The starting design is an antibody Fv modelled against a phage tail assembly chaperone-like domain-containing protein from Sphaerotilaceae.

Target: MNKTWLFYDAVSGVFRPGSMSLPDEQTVADNTPPGHVATDMDADPWTQRMDVATGLLVPYQRPAVLQVLDAPTARAKRDELLAACDWVVTRAYERGQPVPADWATYRQALRDWPSQPGWPDAPLPSPPPAP

Starting design: VH: EVQLVQSGAEVKKPGASVKVSCKASGYIFTFFRIYWVRQAPGQGLEWIGEIFPLLGIKNFNEKFKSRATLTVDTSTSTAYLELSSLRSEDTAVYYCARLYNSTYWGQGTLVTVSS VL: DIQMTQSPSSLSASVGDRVTITCKASQNVGNYLAWFQQKPGKAPKGLIRSANKLQSGVPSRFSGSGSGTDFTLTISSLQPEDFATYYCQQLYSKPLTFGQGTKVEIK

The two are predicted to dock like this:
């Protein structure tokens, strides 16, 4: 029977944002990232971290830069962000103008985001100011 | 299957020391803290301390800190509690356990301290 | 240190009864509370983790509720195998502390 496992950094106690459903101890060992510890604790990786000194879960504020969950969820977020700025392209087209360069760059960064080192944990591109 | 198997019962005189072992199997020994808890006859449960085998991090109940020693041998997946300067009130069943989330307890080790 | 006070210290009940046991923490412990069952001569057995989550293999007649300082263990229909002593434990801060226990006996 599978259990849900989380992985925290052995030094900082910060959880990776994703979880794994794994059947046995060997599979847990095989899937534990370097420098991490696996746990079956009932933790919320977005609002808690492991206090490695005490073994207790403590409140944790993830950095403002979004730490992306897993590849499917990261791709869904990327697609949402592209859709949210489709109007920039439509407006440029209706006016017979090129897409503003800063928005073209942003949209390309979103499309290239899955190719970044450390995906899906790579930093999320930031949008330019509204035109 | 997770198991915690403890050493056998001990009879000690006041002032002596006792060392209780707890052999773990069925899980990644270094990833989980081992807790030590005791129960005097007819009494409740009392936390002594714990050890995190991966990093050797130890935490103690202050009541026991001066007399308790917690160690691990990761090559045999075994944790040890040593309690020194024994008194008659240290007579209890001593348990090792994993206490948070999936809980597992050793069978207990009776330590009797008498003249 | 966080004191854990259970009520009642003992109770008598019949098979089929609904039993409630309370546990009061001297400080807010959030949901970091566990319940254990112990039968004479045996090691404790985990029942509830995180205040309200059943341990694997624990019958659904057991439930936990509460957060902060006031917690309840409920057995919805007492069975013969449920006559035991029950303990709460906080896992919020060190030292880890247990309630004094509640003995559930056959009426």
């Amino acid at each position: 029977m599978n259990k849900t496992w989380l992985f925290y950094d052995a030094v900082s106690g910060v959880f990776r944002p994703g979880s794994m459903s794994l059947p046995d101890e060997q599979t847990v060992a095989d899937n534990t990232p370097p420098g991490h510890v696996a746990t079956d604790m009932d933790a919320d990786p977005w609002t808690q971290r492991m206090d490695v000194a005490t073994g207790l879960l403590v409140p944790y504020q993830r950095p403002a830069v979004l730490q992306v969950l897993d590849a499917p969820t990261a791709r869904a977020k990327r697609d949402e962000l592209l859709a949210a700025c489709d109007w920039v392209v439509t407006r440029a087209y209706e006016r017979g103008q090129p897409v503003p360069a800063d928005w073209a760059t942003y949209r390309q960064a979103l499309r290239d985001w899955p190719s970044q080192p450390g995906w899906p944990d790579a930093p999320l591109p930031s949008p330019p100011p509204a035109p | 299957e997770v198991q915690l198997v403890q050493s056998g019962a001990e009879v000690k005189k006041p002032g002596a020391s006792v060392k209780v072992s707890c052999k773990a199997s069925g899980y990644i020994f270094t990833f989980f803290r081992i807790y030590w808890v005791r129960q005097a006859p007819g009494q409740g449960l009392e936390w002594i301390g714990e050890i995190f085998p991966l990093l050797g991090i130890k935490n103690f109940n202050e009541k026991f800190k001066s007399r308790a020693t917690l160690t691990v041998d990761t090559s045999t997946s075994t944790a040890y509690l040593e309690l020194s300067s024994l008194r008659s009130e240290d007579t209890a069943v001593y348990y090792c356990a994993r206490l948070y989330n999936s809980t597992y307890w050793g069978q207990g080790t009776l330590v009797t301290v008498s003249s | 240190d966080i004191q854990m006070t259970q009520s009642p210290s003992s109770l008598s009940a019949s098979v089929g009864d609904r039993v409630t046991i309370t546990c009061k923490a001297s400080q807010n412990v959030g949901n970091y509370l566990a319940w254990f069952q112990q039968k004479p001569g045996k090691a404790p057995k985990g029942l509830i983790r995180s205040a309200n989550k059943l341990q694997s293999g624990v019958p659904s007649r057991f439930s936990g509720s509460g957060s902060g300082t006031d917690f309840t263990l409920t057995i919805s229909s007492l069975q013969p195998e449920d006559f035991a002593t029950y303990y709460c434990q906080q896992l919020y801060s060190k030292p880890l502390t247990f309630g004094q226990g509640t003995k559930v006996e056959i009426k």

All structures here, and every gain or loss in binding, come from computation and have not been checked by experiment. Binder residues are labelled heavy or light and numbered sequentially along each chain.

Heavy F31 and F32 in CDR-H1 rest on a largely nonpolar patch around target W5, V37 and A38. Heavy R33, heavy N59 and light K94 hydrogen-bond to the backbone of the target's V52 to T54 loop. Heavy N101 and S102 in CDR-H3 hold target D40, while light R49 forms a salt bridge with target D42.

Where heavy R33->Y and light S50->L are made together, predicted affinity falls steeply. The arginine had hydrogen-bonded to the backbone of target V52, and the serine had grazed target D42. Tyrosine may be unable to reproduce that bond, and leucine may sit poorly beside a carboxylate, but the variant cannot be placed reliably and neither change can be singled out. The start remains the working design.

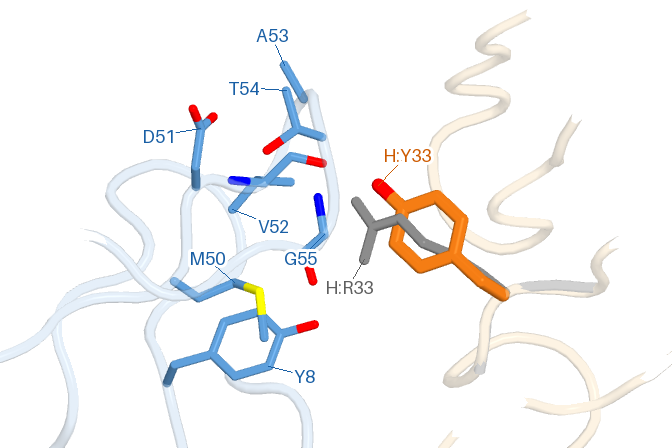
Heavy R33->Y is overlaid on the earlier pose near target V52 and G55, with the old side chain gray, the new one orange and target residues blue. Dashes in these pictures mark polar contacts in a single prediction; the text counts only contacts that most of the models share.

The design with heavy R33->H and heavy N101->G is predicted to bind far worse. Histidine probably falls short of target V52, while glycine removes a side chain that lay against target D40 and M41. With no dependable structure, the loss cannot be divided between them. Neither is kept.

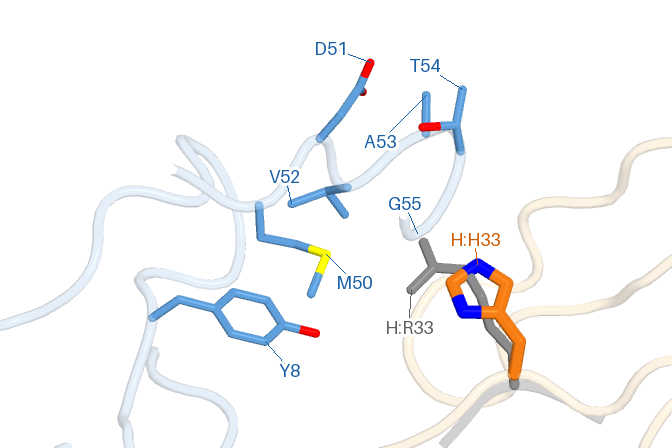
Heavy R33->H is overlaid on the earlier pose near target V52 and G55.

The model suggests that heavy F32->H with light K53->R, L91->G and K94->L leaves affinity higher than before. The histidine keeps a ring against target W5, and light R53 in CDR-L2 adds a salt bridge to target D42. In CDR-L3, light position 91 still only brushes target L56, while light L94 trades a hydrogen bond for packing against target T54 and L56. This comparison cannot apportion the credit, and all four enter the working design.

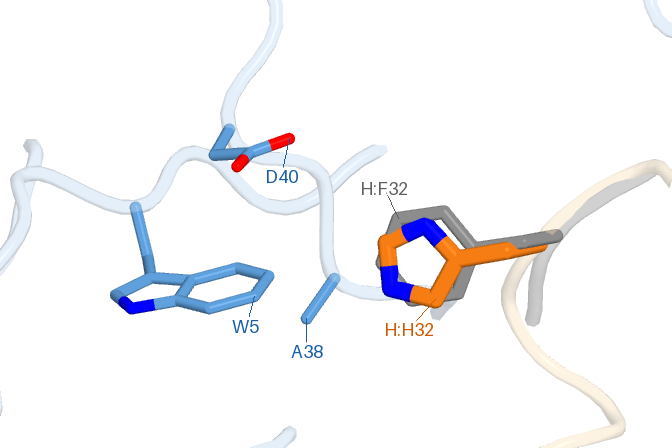
Heavy F32->H is shown with target W5, A38 and D40.

If the binder takes on light R49->N, its engagement with the target will likely be impaired. Although it belongs to the framework, this arginine lies against target D42 and pairs with its charge. The shorter, neutral asparagine makes no lasting contact, which plausibly explains the loss. Arginine stays.

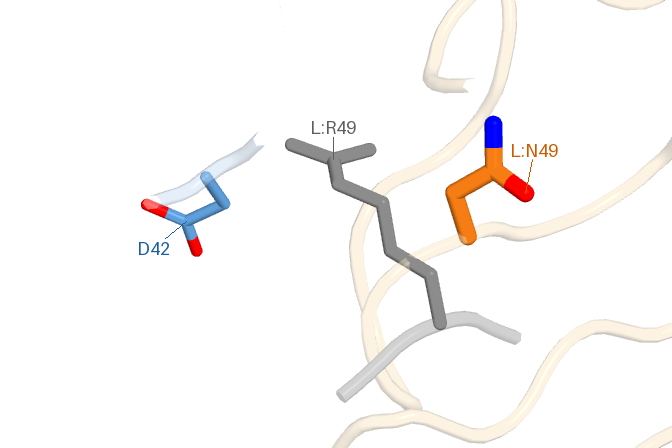
Light R49->N is shown beside target D42.

In CDR-H1, heavy I28->K leaves predicted binding about as it is. Both side chains rest on target A29. The backbone hydrogen bond to target E25 disappears, as does a bond from heavy Y104 to target K3, while heavy V2 gains contact with target E25. These shifts may roughly cancel, and the working design keeps isoleucine.

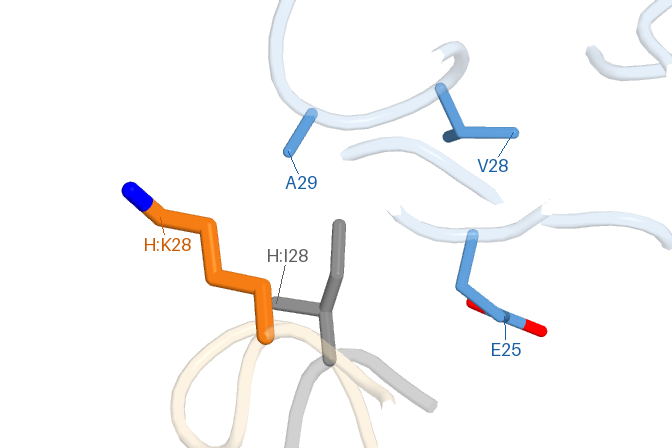
Heavy I28->K is shown with target E25, V28 and A29.

Where heavy Y35->D is made, computed affinity drops sharply. This CDR-H1 tyrosine has no persistent contact with the target, and the variant has no trustworthy placement, so contacts do not explain the result. The position usually lies near the junction of the heavy and light domains, where replacing a ring with a charge could unsettle the binding loops. The change is dropped.

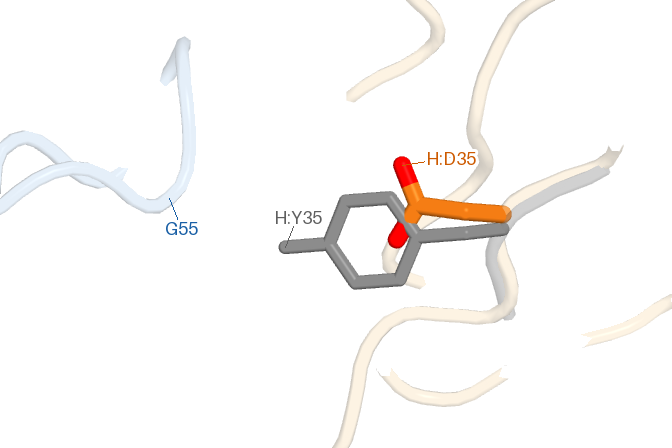
Heavy Y35->D is overlaid on the earlier pose near target G55.

The light L94->K variant is expected to bind the target worse. Restoring the original lysine recovers the hydrogen bond to the backbone of target T54 and keeps contact with target L56, but gives up packing on that threonine. This reversal isolates one of the four earlier changes and suggests that leucine's nonpolar fit is worth more here than the bond. Leucine is retained.

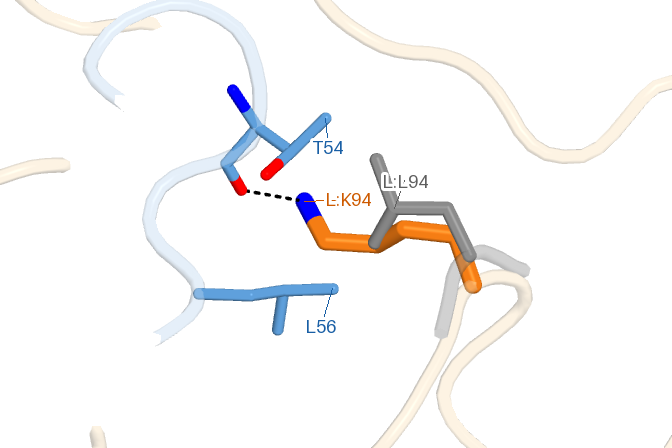
Light L94->K is shown with target T54 and L56.

The model suggests that combining heavy F31->Y, E50->Y, N59->S and S102->G leaves affinity far lower. Beforehand, heavy F31 covers target T32, V37 and A38, heavy E50 skims target T54, heavy N59 bonds to the backbone of target A53, and heavy S102 bonds to target K3 and D40. Added bulk at the first two positions or lost hydrogen bonds at the others could be responsible, but no reliable complex emerges to decide. All four are discarded.

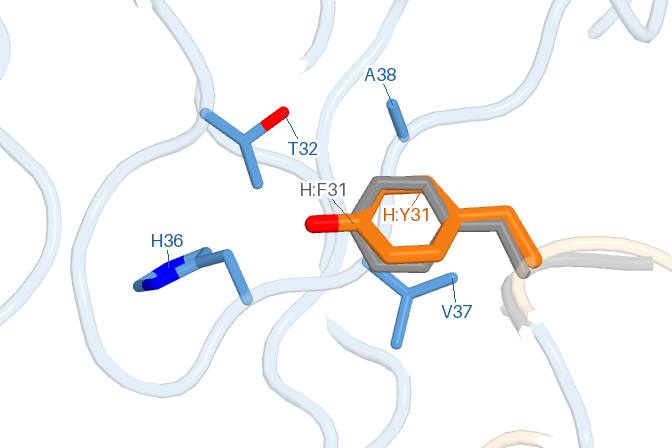
Heavy F31->Y is shown with target T32, H36, V37 and A38.

If the binder takes on heavy Y100->L, its hold on the target is expected to improve. The CDR-H3 tyrosine had packed against target M41, whereas leucine makes only light contact with target M41, G55 and L56. The contacts alone do not explain the gain, though a smaller nonpolar side chain may settle more easily among these residues. Leucine joins the working design.

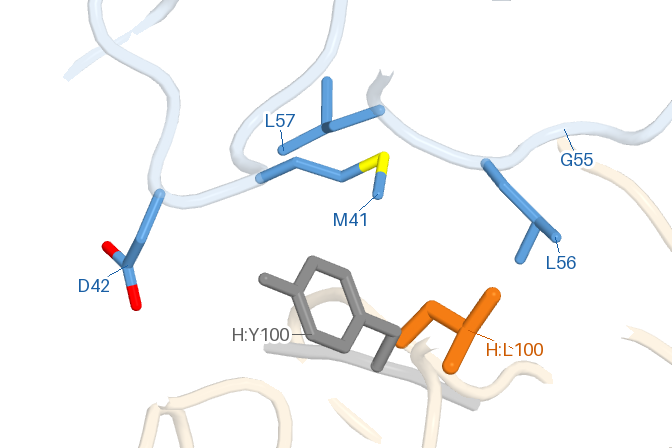
Heavy Y100->L is shown with target M41, G55 and L56.

In CDR-H1 and CDR-H2, heavy I28->T and E50->Q together strengthen predicted binding. Threonine only grazes target E25 and A29, where isoleucine had leaned on the alanine. Glutamine turns a faint contact into a hydrogen bond with the backbone of target T54, perhaps because its amide can donate a hydrogen bond and a carboxylate cannot. Elsewhere, heavy F31 gains packing on target V28 and light R49 on target D42, although heavy R98 nears the like charge of target K3. Both changes are carried forward, their separate effects unknown.

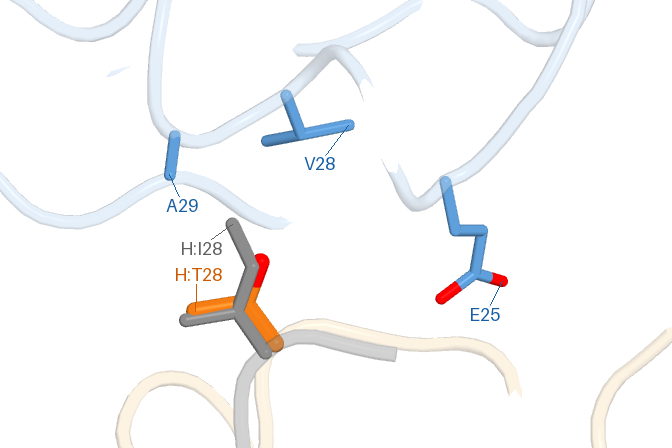
Heavy I28->T is shown with target E25, V28 and A29.

The design pairing heavy F31->D with light L94->V is predicted to bind much worse. The phenylalanine had spanned target V28, A29, T32, V37 and A38, a mostly nonpolar surface that should suit a small charged residue poorly. Valine may also lack leucine's reach toward target T54 and L56. The variant's position on the target is uncertain, so both explanations are tentative, and neither change is adopted.

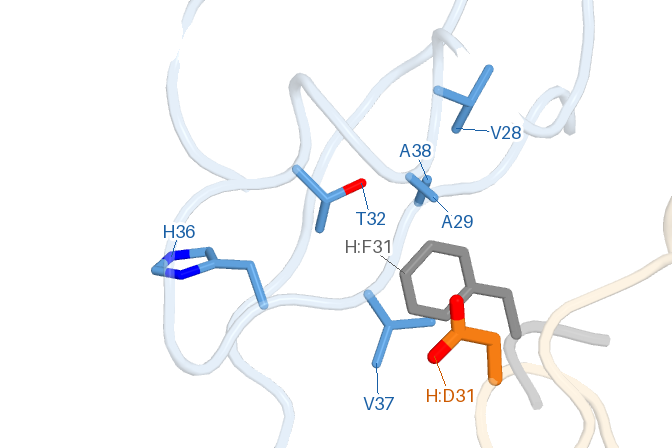
Heavy F31->D is shown with target V28, A29, T32, V37 and A38.

The model suggests that heavy N101->G on its own raises affinity. The asparagine's hydrogen bond to target D40 goes, along with most of its packing on target D40 and M41. In exchange, heavy L100 settles against target M41, the backbone of heavy S102 bonds to target D40, and light R49 bonds to that aspartate's backbone. Glycine seems to let its neighbours fit more closely, and it enters the working design. Its earlier pairing with heavy R33->H therefore probably suffered from the histidine, though the surrounding sequence has since changed.

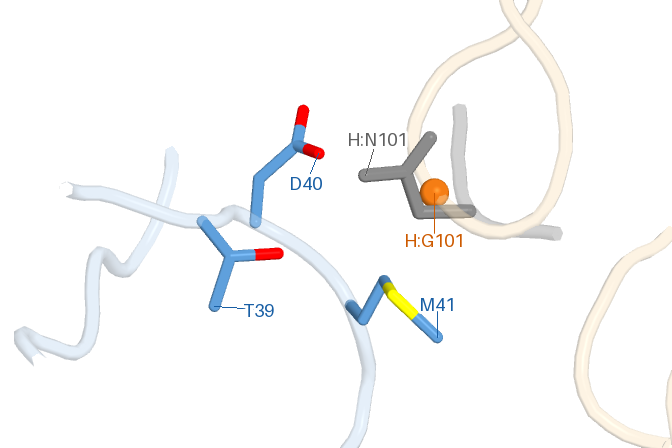
Heavy N101->G is shown with target T39, D40 and M41.

If the binder takes on heavy R98->H, binding will likely weaken. In the working design, this arginine at the base of CDR-H3 forms a salt bridge with target E25. Histidine, shorter and mostly uncharged, holds no stable contact. Heavy V2 also loses target E25 and heavy F31 loses target V28, suggesting that the bridge helps keep this target helix close. Arginine remains.

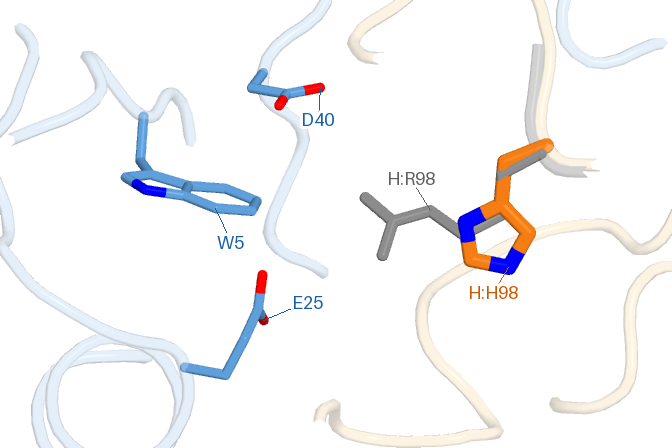
Heavy R98->H is shown with target W5, E25 and D40.

In CDR-L3, light G91->S leaves modelled binding essentially unchanged. Glycine and serine both just brush target L56, so the added hydroxyl appears to find room but no partner on the target. The working design keeps glycine.

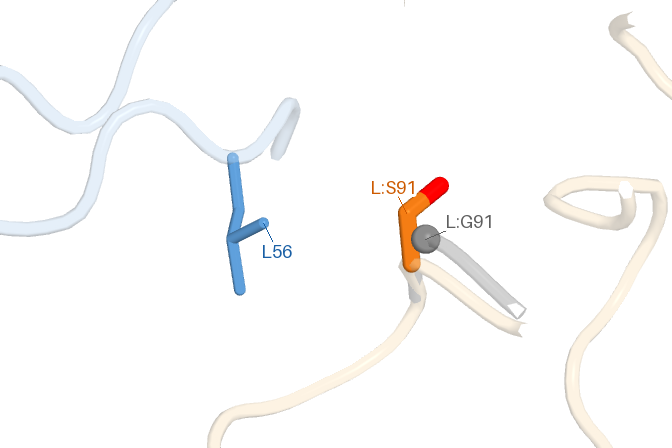
Light G91->S is shown beside target L56.

Where heavy L54->D is made, predicted affinity plunges. This CDR-H2 leucine has only glancing contact with target A10 and V37, too little to account for so large a loss, and the variant finds no convincing placement. One possibility is the cost of stripping water from a charge beside nonpolar residues. Leucine stays.

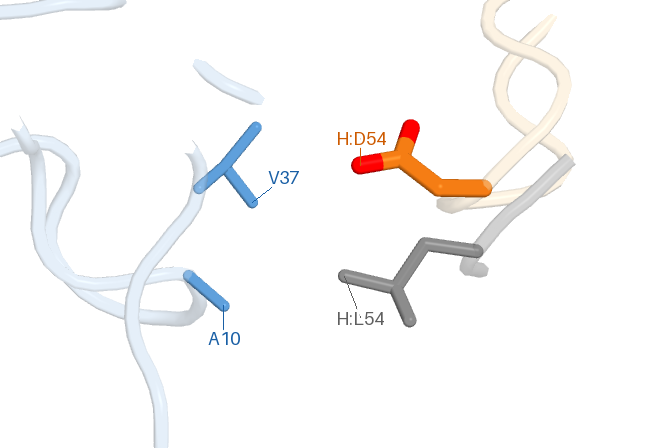
Heavy L54->D is shown with target A10 and V37.

The heavy R33->K variant is computed to bind far worse. Lysine preserves the positive charge and the packing on target G55, but loses the hydrogen bond to the backbone of target V52. Arginine's reach and bonding geometry thus seem essential, which also fits the designs containing tyrosine or histidine here. The change is set aside.

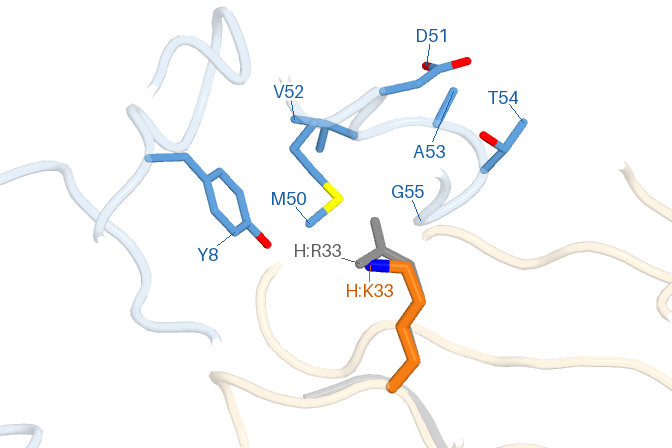
Heavy R33->K is shown with target V52 and G55.

The model suggests that heavy G101->F leaves affinity much lower than before. The ring packs against target D40 and M41, which glycine hardly reached, but heavy L100 loses target M41 and heavy S102 loses its backbone bond to target D40. Those contacts appeared when asparagine was removed, so either side chain seems to obstruct the loop's closer fit. Glycine is kept.

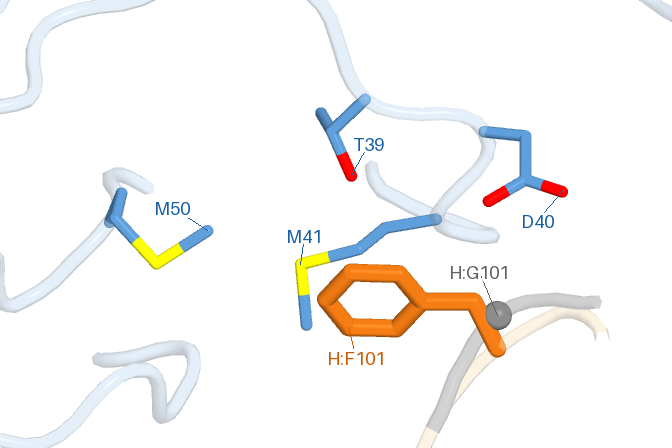
Heavy G101->F is shown with target T39, D40, M41 and M50.

The best design overall carries heavy I28->T, F32->H, E50->Q, Y100->L and N101->G, with light K53->R, L91->G and K94->L. It is predicted to bind far better than the start, and its interface is modelled with confidence.

Final design: VH: EVQLVQSGAEVKKPGASVKVSCKASGYTFTFHRIYWVRQAPGQGLEWIGQIFPLLGIKNFNEKFKSRATLTVDTSTSTAYLELSSLRSEDTAVYYCARLLGSTYWGQGTLVTVSS VL: DIQMTQSPSSLSASVGDRVTITCKASQNVGNYLAWFQQKPGKAPKGLIRSANRLQSGVPSRFSGSGSGTDFTLTISSLQPEDFATYYCQQGYSLPLTFGQGTKVEIK

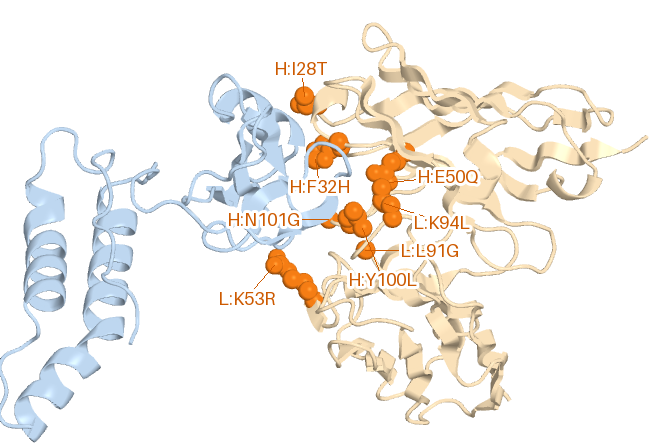
The final complex is shown with the target pale blue, the binder pale orange and the side chains that differ from the start as orange spheres.

Against this target, the predictions favor arginines facing the acidic residues: heavy R98 at target E25 and light R49 at target D42. Along the target's V52 to T54 backbone they favor well-placed hydrogen-bond donors, above all heavy R33, accompanied by heavy Q50 and N59. Nonpolar surfaces are best met by nonpolar side chains, with heavy F31 over target V28 and V37, heavy F52 and I57 around target V52, heavy L100 on target M41 and light L94 on target L56. Glycine at heavy 101 appears to let heavy S102 close in on target D40. Heavy T28, H32 and Q50 and light R53 belong to favored combinations, but their individual worth is untested.

The predictions disfavor replacing heavy R33, even with lysine, giving up the salt bridges of heavy R98 or light R49, and adding bulk at heavy 101. They also argue against aspartate at heavy 35 or 54, where little direct contact does not mean freedom to change. An extra contact at one residue is best judged alongside what its neighbours gain or lose.